On the endolytic transglycosylase MltG from a Spirochaetales bacterium, an antibody Fv covers a surface made mostly of helices and loops, where charged side chains lie among hydrophobic patches. All structures and changes in binding described here come from computational prediction, not from measurement.

Target sequence: MELTLSDVVIIASMIQRETNNPEQMPLIAQVIYNRLKDGMPLGIDATTRYGLKAWDRPLTTEDFNADYPYDTRRRRGLPPSGIGAPTLEALTAAFNPVYHDYFYYLHDKSGALHMGRTYDEHKENIANFLN

Starting Fv: VH: QVQLVQSGAEVKKPGSSVKVSCKASGGSFKEYVISWVRQAPGQGLEWMGRISFDSGRTNYAQKFQGRVTITADESTSTAYMELSSLRSEDTAVYYCASFSVRLRYTSSLFDIWGQGTMVTVSS VL: DIQMTQSPSSLSASVGDRVTITCRASQGIDYGLAWYQQKPGKAPKLLIYDANRLQTGVPSRFSGSGSGTDFTFTISSLQPEDIATYYCQQDEHETYTFGGGTKVEIK

The two are predicted to dock like this:
């Protein structure tokens, strides 16, 4: 996978929106890379919210249809631009991910990261940590 | 524009294996996910499995788990599907298909199918 | 694996008619659904991806709608060249299950 500097900045901006915990950033970076390599949608709601400037309201079907380029739940690949200003930690993580084969993650109420290799493992994490 | 060219028709006996090839022409599989789909005569399409070219990661349909092996050779831009323990109900046309990966917003997503390979399993 | 129930299995309609085909997934797949057209002796052709996005070069009379578990494919004005079998396919959760297909004929 060949990435430009601009692509890495886009990835860092997404990492920043997914967590503010620097220890989690390299792990989330690797999930993003794993999904890109497998052609999976990135599934990051923050990109859609950025494209619509809709940070504080529920998204509607019309919002998703109007904001297809930034809708990473439906399209594959990177959004067309960064979605915010990343910290140095997020940029560093985008350049230096931590190897793993996880494709799914969630944060529990304490902010702890729980990862899964498959959707079934992700469903188990949902049942175990989001109830 | 990438084209997928598959190996020729095969006639096999029950209990044997078949290995079908799918070669990219006019490009390579480097940024593609390759799937294998079969269609028995007069029947619908049946997804068998996929391989991610970059990672080598495979996923198989539950029905074929344990009997199908999908591999790829980057140096020859060729994907392979091997189906073992053949039965008469495995008689079908086998397609390879590529689901293009869009790395960047401006990239187009294209659907590319091979011409199909007829595999006949008869006693 | 996710099961896809497609209906009807076949239909006949006149040129100019509106044609509607449905697919139902056994569990939620969000927008992860594609529609294909297949003519006899040919490989399938992608028409619709992400439930409602038209593939480049596909006529605008083709459309898709729905999300979650219930999806609809529509041909707004059936043309003679639209005689084919149509398939839905889910592309969520790392498997790619096809529906059973719908054969469309001109009466």
């Amino acid at each position: 996978m060949e990435l430009t500097l601009s692509d890495v900045v886009i990835i860092a901006s997404m990492i920043q929106r997914e967590t503010n915990n620097p220890e989690q950033m390299p792990l989330i970076a690797q999930v993003i890379y794993n999904r890109l390599k497998d052609g999976m949608p990135l599934g990051i709601d923050a990109t859609t919210r950025y494209g619509l400037k809709a940070w504080d309201r529920p998204l509607t079907t019309e919002d998703f249809n109007a904001d297809y380029p930034y809708d990473t739940r439906r399209r594959r690949g990177l959004p067309p631009s960064g979605i915010g200003a990343p910290t140095l930690e997020a940029l560093t993580a985008a350049f230096n991910p931590v190897y793993h084969d996880y494709f799914y993650y969630l944060h529990d109420k304490s902010g702890a990261l729980h990862m899964g290799r498959t959707y079934d493992e992700h469903k188990e994490n949902i049942a175990n940590f989001l109830n | 524009q990438v084209q997928l060219v598959q190996s020729g028709a095969e006639v096999k006996k029950p209990g044997s294996s078949v290995k079908v090839s799918c070669k990219a022409s006019g490009g390579s599989f480097k940024e593609y996910v390759i799937s294998w789909v079969r269609q028995a005569p007069g029947q619908g399409l049946e997804w068998m499995g996929r391989i991610s070219f970059d990672s080598g990661r495979t996923n198989y349909a539950q029905k074929f788990q344990g009997r199908v092996t999908i591999t790829a050779d980057e140096s020859t831009s060729t994907a392979y599907m091997e189906l073992s323990s053949l039965r008469s109900e495995d008689t079908a046309v086998y397609y390879c298909a590529s689901f293009s990966v869009r790395l960047r917003y401006t990239s187009s997503l294209f659907d590319i199918w091979g011409q199909g390979t007829m595999v006949t399993v008869s006693s | 694996d996710i099961q896809m129930t497609q209906s009807p299995s076949s239909l006949s309609a006149s040129v100019g008619d509106r044609v509607t085909i449905t697919c139902r997934a056994s569990q939620g797949i969000d927008y992860g659904l594609a529609w294909y057209q297949q003519k006899p002796g040919k490989a399938p052709k992608l028409l619709i991806y992400d439930a409602n996005r038209l593939q480049t070069g596909v006529p605008s009379r083709f459309s898709g709608s729905g999300s979650g578990t219930d999806f609809t494919f529509t041909i707004s004005s059936l043309q003679p060249e639209d005689i084919a079998t149509y398939y839905c396919q889910q592309d969520e959760h790392e498997t790619y299950t096809f529906g059973g297909g719908t054969k469309v004929e001109i009466k």

Binder residues carry H: or L: for the heavy or light chain, and target residues have no prefix. Numbering is sequential along each chain. Each candidate is built on and compared with the current lead, initially the starting Fv.

In CDR-H3, H:L103 rests against M1, L3 and L36 and shares a backbone hydrogen bond with L78. In CDR-L3, L:E94 only grazes the surface around M40 and Y104. What follows from H:L103I with L:E94Q?

The candidate ranks better and becomes the current lead. H:I103 keeps the backbone bond and trades packing on L36 for L78, while L:Q94 hydrogen-bonds to D38 and lies against M40. Elsewhere, H:R57 gains a salt bridge to D101, and L:Y31 and L:H93 hydrogen-bond to N65 and Y104, respectively. Removing a negative charge near D38 may help, but neither replacement is tested alone.

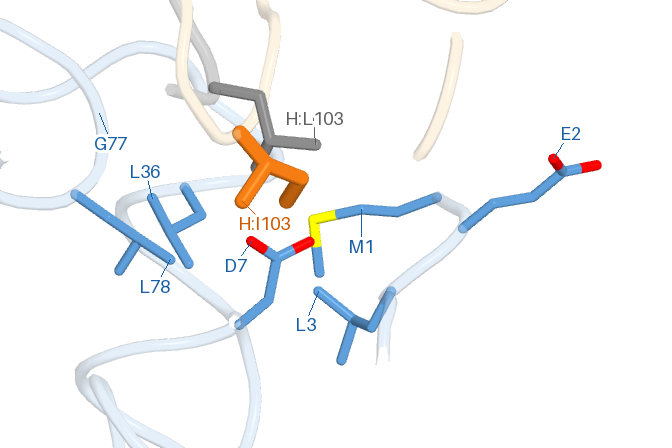
H:L103I beside M1, L3, L36 and L78, with the old side chain gray, the new one orange and target residues blue. The close-ups each come from a single predicted structure, whose polar contacts are dashed; the text goes by what most predictions agree on, which may be fewer bonds.

H:F99 in CDR-H3 makes only slight contact with G39. How does H:F99N fare?

Predicted affinity is lower, and the lead is unchanged. The complex cannot be modelled reliably, so contacts offer no explanation. The aromatic ring may support the shape of the loop in a way that a small polar amide cannot.

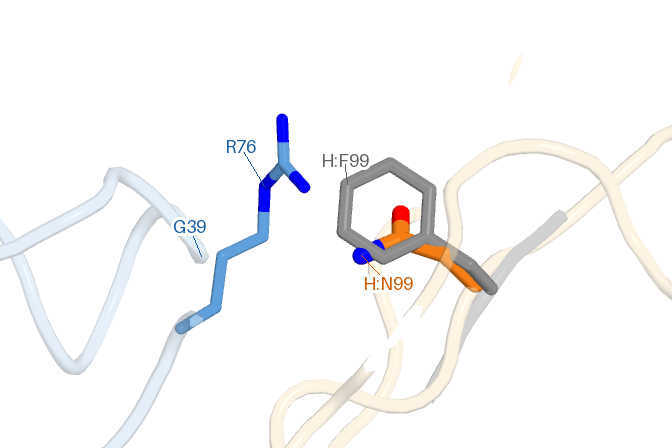
H:F99N with target residues G39 and R76.

H:R50 in CDR-H2 forms a salt bridge with D38, and H:R104 in CDR-H3 forms one with D7. H:I103 sits against M1, L3 and L78. What is the effect of H:R50F, H:I103V and H:R104D together?

The predicted effect is strongly negative, and the candidate is dropped. No dependable pose emerges. Both acidic target residues would lose an arginine partner, and the new aspartate could repel D7, although the individual costs cannot be separated.

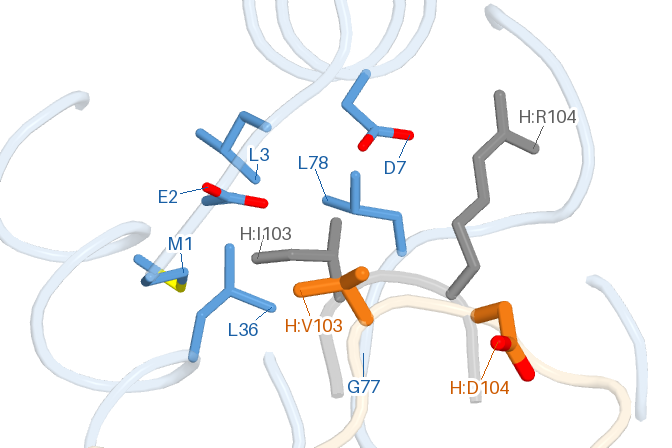
H:I103V and H:R104D near M1, L3, D7 and L78.

H:V33 in CDR-H1 brushes D38, while L:D50 in CDR-L2 hydrogen-bonds to Y68 and leans on R74. Where does a candidate with H:V33R and L:D50Y rank?

It ranks far worse and is set aside, with its placement on the target uncertain. Both replacements add bulk, so crowding is plausible, as is a cost for removing an acid beside R74.

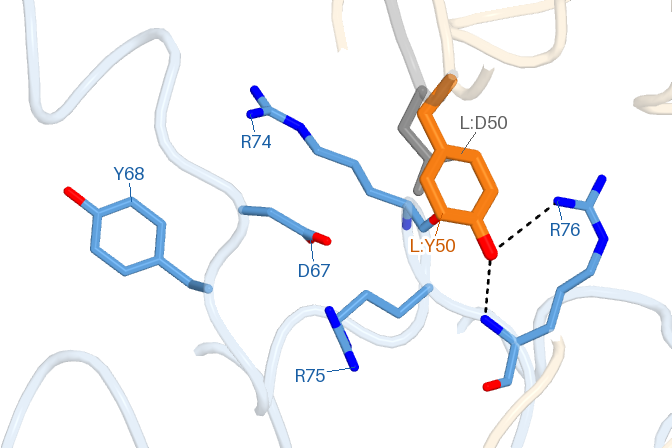
L:D50Y among D67, Y68, R74, R75 and R76.

Within CDR-H3, H:R104 pairs with D7, and H:T106 lightly touches R76. What happens with H:R104S and H:T106I?

The pair is predicted to be very damaging, so the lead stands. There is no trustworthy pose to inspect. Loss of the D7 salt bridge is a reasonable suspect, but the isoleucine could also contribute.

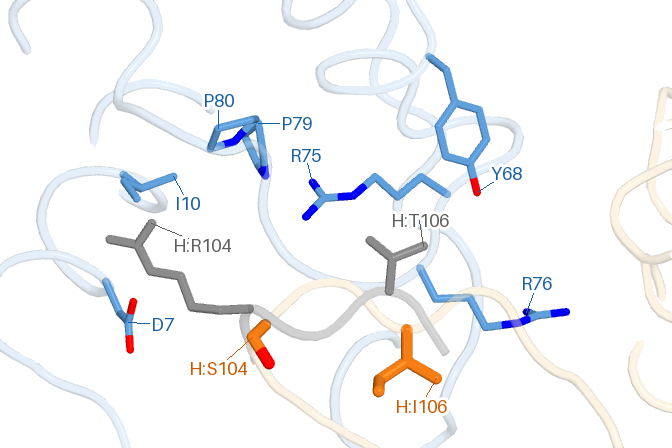
H:R104S and H:T106I with D7, R75, R76 and P80.

L:Y31 in CDR-L1 hydrogen-bonds to N65 and lies against R74. What does removing its hydroxyl through L:Y31F do?

Predicted affinity is higher, and the replacement is carried forward. L:F31 gives up the hydrogen bond but nestles against F64 and N65 as well as R74. This patch appears to reward ring packing more than a polar bond, which must compete with water.

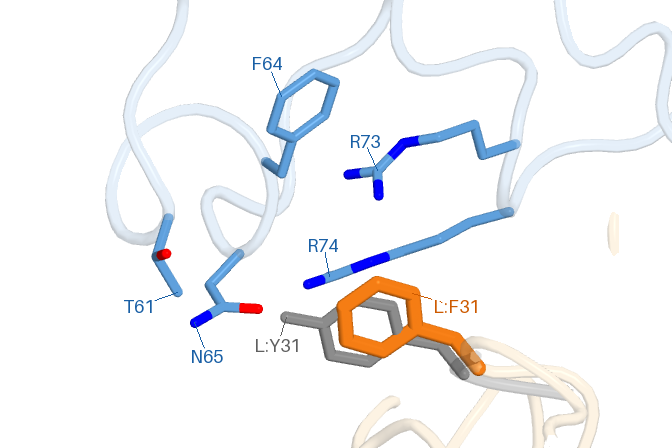
L:Y31F beside F64, N65 and R74.

In the new lead, H:R104 still makes its salt bridge to D7. How does H:R104S fare by itself?

This candidate ranks far worse and is discarded. The serine finds no lasting contact with the target. Here the cost can be assigned to a single replacement, probably because serine has neither the reach nor the positive charge to engage D7.

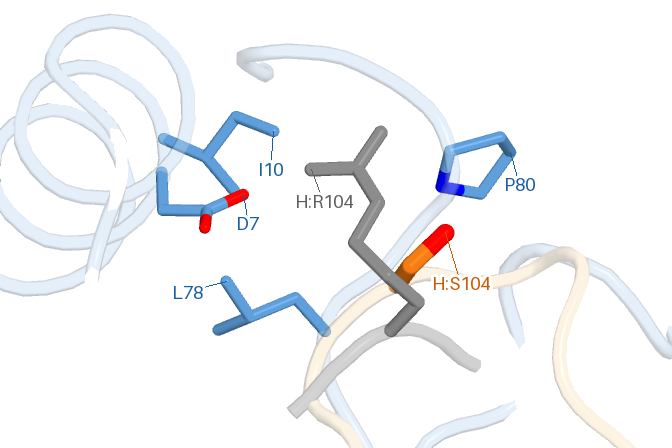
H:R104S with D7, I10, L78 and P80.

H:R104 pairs with D7, and L:F31 contacts F64, N65 and R74. L:R53 in CDR-L2 forms a salt bridge with D67 while lying near the similarly charged R75. What comes of H:R104Y, L:F31V and L:R53K?

The predicted effect is negative, and none is kept. H:Y104 touches and hydrogen-bonds to D7, L:V31 reaches only R74, and L:K53 lies against Y68 without the D67 bridge. Also lost are the packing of H:I103 on M1 and of L:D50 on R74, and a backbone bond between H:T106 and R76. Weaker charge pairing and reduced packing may both matter.

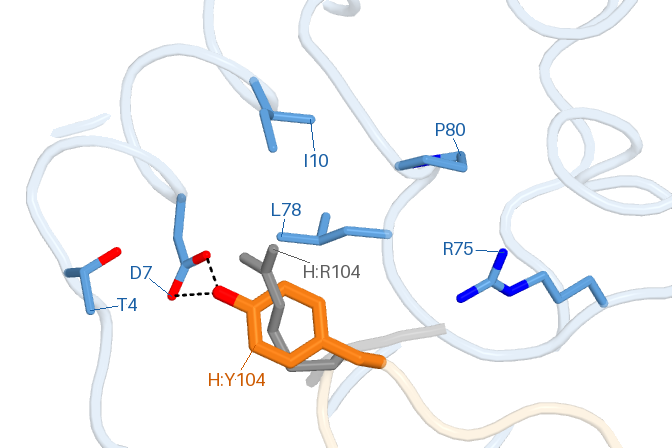
H:R104Y near D7, I10, R75 and P80.

Next to the H:R104 bridge to D7, H:Y105 rests on R75 and shares a backbone hydrogen bond with L78. L:D50 lies against R74. How do H:R104Q, H:Y105D and L:D50S affect the prediction?

Predicted affinity is much lower, leaving the lead in place. H:Q104 hydrogen-bonds to D7 and L:S50 to the backbone of R74, but H:D105 merely skims R76 and G77. The neutral bonds probably do not make up for the salt bridge and the contacts that the tyrosine position supplied.

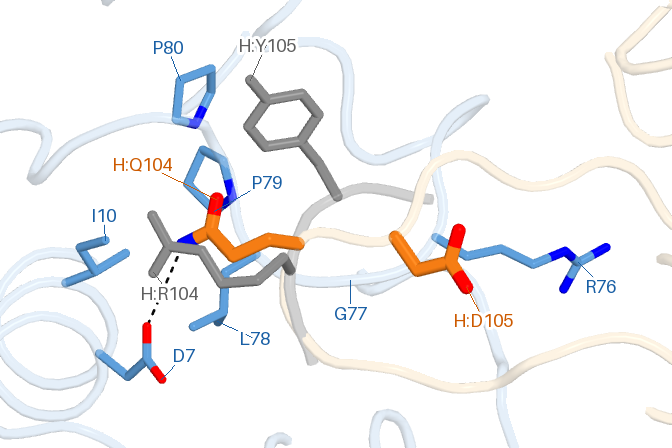
H:Y105D and H:R104Q with D7, R76, G77 and L78.

H:R57 in CDR-H2 forms salt bridges with D38 and D101 and lies against F103. H:I103 now touches M1, L3, L36 and L78. What is predicted for H:R57K with H:I103V?

The combination ranks far worse and is not retained. With no reliable pose, any reason is tentative. Lysine keeps the charge but lacks the broad guanidinium group that may let arginine span both acids, and valine offers less packing surface than isoleucine.

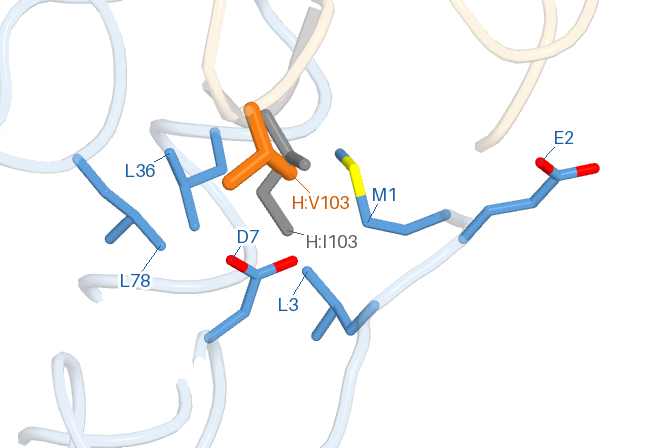
H:I103V beside M1, L3, L36 and L78.

H:D54 in CDR-H2 contacts K37, H:I103 occupies the patch of M1, L3, L36 and L78, and H:Y105 rests on R75 with a backbone bond to L78. What results from H:D54L, H:I103T and H:Y105Q?

The set is predicted to be advantageous and gives a new lead. L54 of the heavy chain reaches M1 as well as K37. H:T103 retains M1, L3 and its own backbone bond to L78. H:Q105 loses the L78 bond but stays against R75, hydrogen-bonding to it and to the backbone of P69, and H:R104 gains a hydrogen bond to S6. The added contacts may offset the reduced packing at H:T103, though no single replacement can be credited.

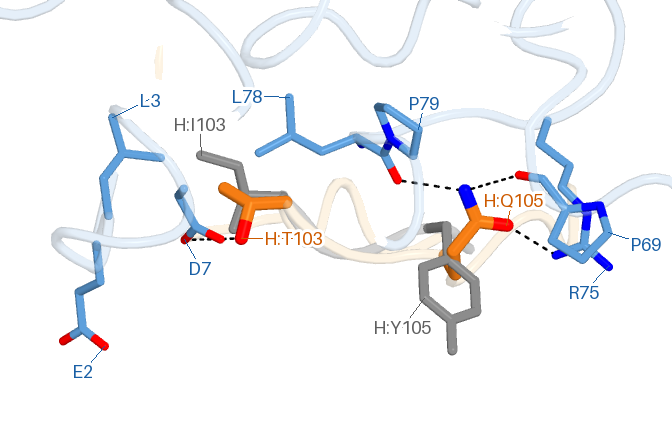
H:Y105Q and H:I103T with L3, P69, R75 and L78.

H:S100 in CDR-H3 and L:E92 in CDR-L3 have no persistent target contact, while H:V101 sits against G39. Where do H:S100K, H:V101I and L:E92F leave the design?

It ranks better, and all three enter the current lead. L:F92 meets Y119, H:I101 stays on G39, and H:K100 still has no steady partner. H:L109 gains packing on R76 and L:H93 on M40. In exchange, H:T103 loses L3, and H:Q105 loses its P69 bond and its packing on R75. The new aromatic contact is a plausible benefit, while contacts do not explain any role for the lysine.

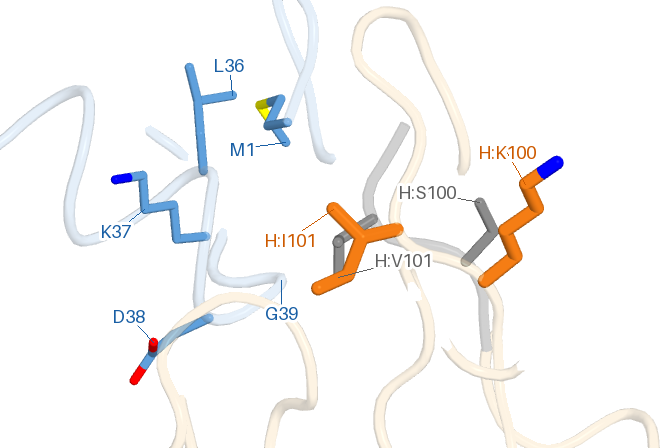
H:V101I and H:S100K near L36, K37, D38 and G39.

H:S55 in CDR-H2 hydrogen-bonds to D38, and H:T103 holds L78 through packing and a backbone bond. What do H:S55T and H:T103L do together?

Their predicted effect is strongly negative, so neither is adopted. H:T55 touches K37 in place of bonding to D38. H:L103 contacts L3 and L36 and keeps the backbone bond. Hydrogen bonds from H:R57 to N34 and from H:R104 to S6 disappear, as does the packing of H:F99 on G39. Leucine sat here in the starting Fv, so the problem may be the disturbed D38 network or a poorer fit in the altered loop.

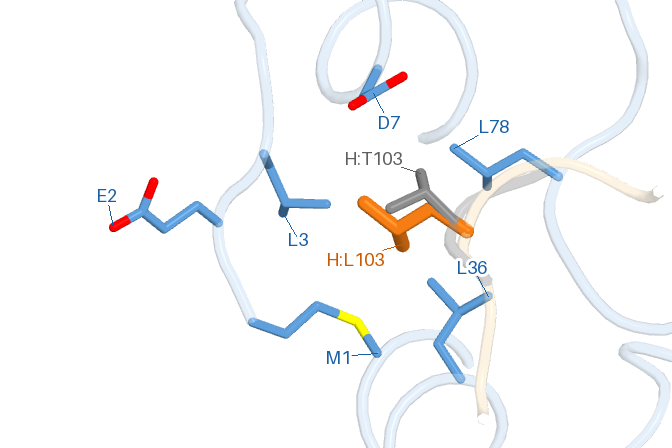
H:T103L among M1, L3, L36 and L78.

H:T106 grazes R75 and R76, and L:R53 pairs with D67 close to R74 and R75. L:H93 in CDR-L3 fits against M40, Y104 and Y119, hydrogen-bonding to Y104. How does a candidate with H:T106V, L:R53S and L:H93T compare?

Its predicted affinity is far lower, and the lead remains. H:V106 only brushes R76, L:S53 has no stable contact, and L:T93 keeps Y119 alone. L:D50 also loses its salt bridge and backbone hydrogen bond with R74, and L:Q94 leaves F103. These losses seem to outweigh any relief of repulsion between the arginines.

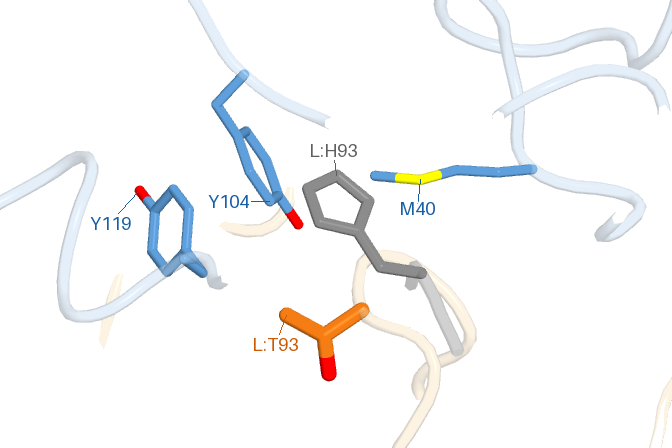
L:H93T with M40, Y104 and Y119.

H:R57 engages N34, D38, D101 and F103. L:D30 in CDR-L1 just reaches R73, and L:D50 holds R74 through contacts that include a salt bridge. What is the outcome of H:R57K, L:D30Y and L:D50R?

They are predicted to be highly damaging and are rejected, with no well-defined pose. L:R50 would put a positive charge beside R74, and H:K57 may not sustain the arginine's network. Both candidates containing H:R57K rank far worse, but neither isolates it.

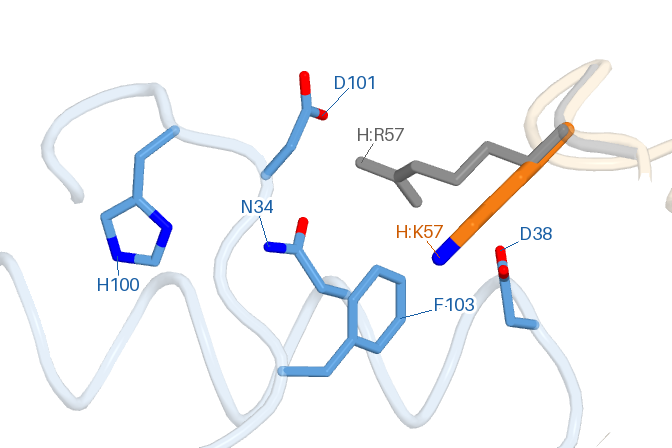
H:R57K, laid onto the earlier design's pose, with N34, D38, D101 and F103.

The best design overall carries H:D54L, H:S100K, H:V101I, H:L103T, H:Y105Q, L:Y31F, L:E92F and L:E94Q. It ranks far better than the starting Fv, and its interface is predicted with confidence.

Final Fv: VH: QVQLVQSGAEVKKPGSSVKVSCKASGGSFKEYVISWVRQAPGQGLEWMGRISFLSGRTNYAQKFQGRVTITADESTSTAYMELSSLRSEDTAVYYCASFKIRTRQTSSLFDIWGQGTMVTVSS VL: DIQMTQSPSSLSASVGDRVTITCRASQGIDFGLAWYQQKPGKAPKLLIYDANRLQTGVPSRFSGSGSGTDFTFTISSLQPEDIATYYCQQDFHQTYTFGGGTKVEIK

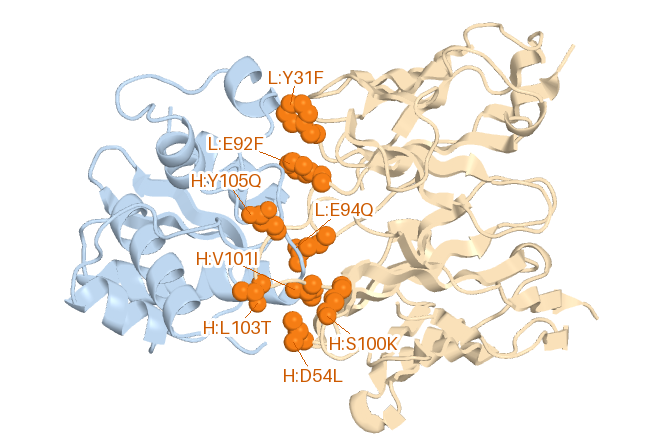
The whole final complex, with the target pale blue, the binder pale orange and side chains that differ from the start as orange spheres.

The predictions favor a binder that matches this target's charges locally. The clearest case is arginine at H:104, facing D7. The modelled interface also uses H:R50 and H:R57 around D38 and D101, hydrogen bonds from H:S55 and L:Q94 to D38, an acid at L:50 for R74, and an arginine at L:53 for D67.

Around these polar contacts, the predictions favor phenylalanine at L:31 against F64, N65 and R74. With support only from combined replacements, they also favor an aromatic ring at L:92 by Y119, histidine at L:93 by Y104, and aliphatic side chains at H:54 and H:101. H:103 keeps its backbone bond to L78 as leucine, isoleucine or threonine.

The changes to avoid are removing the arginine at H:104 and exchanging the ring at H:99 for asparagine. Less certainly, the predictions also disfavor bulky residues at L:50 and even conservative replacements at H:55 and H:57, where the exact geometry around D38 appears to matter.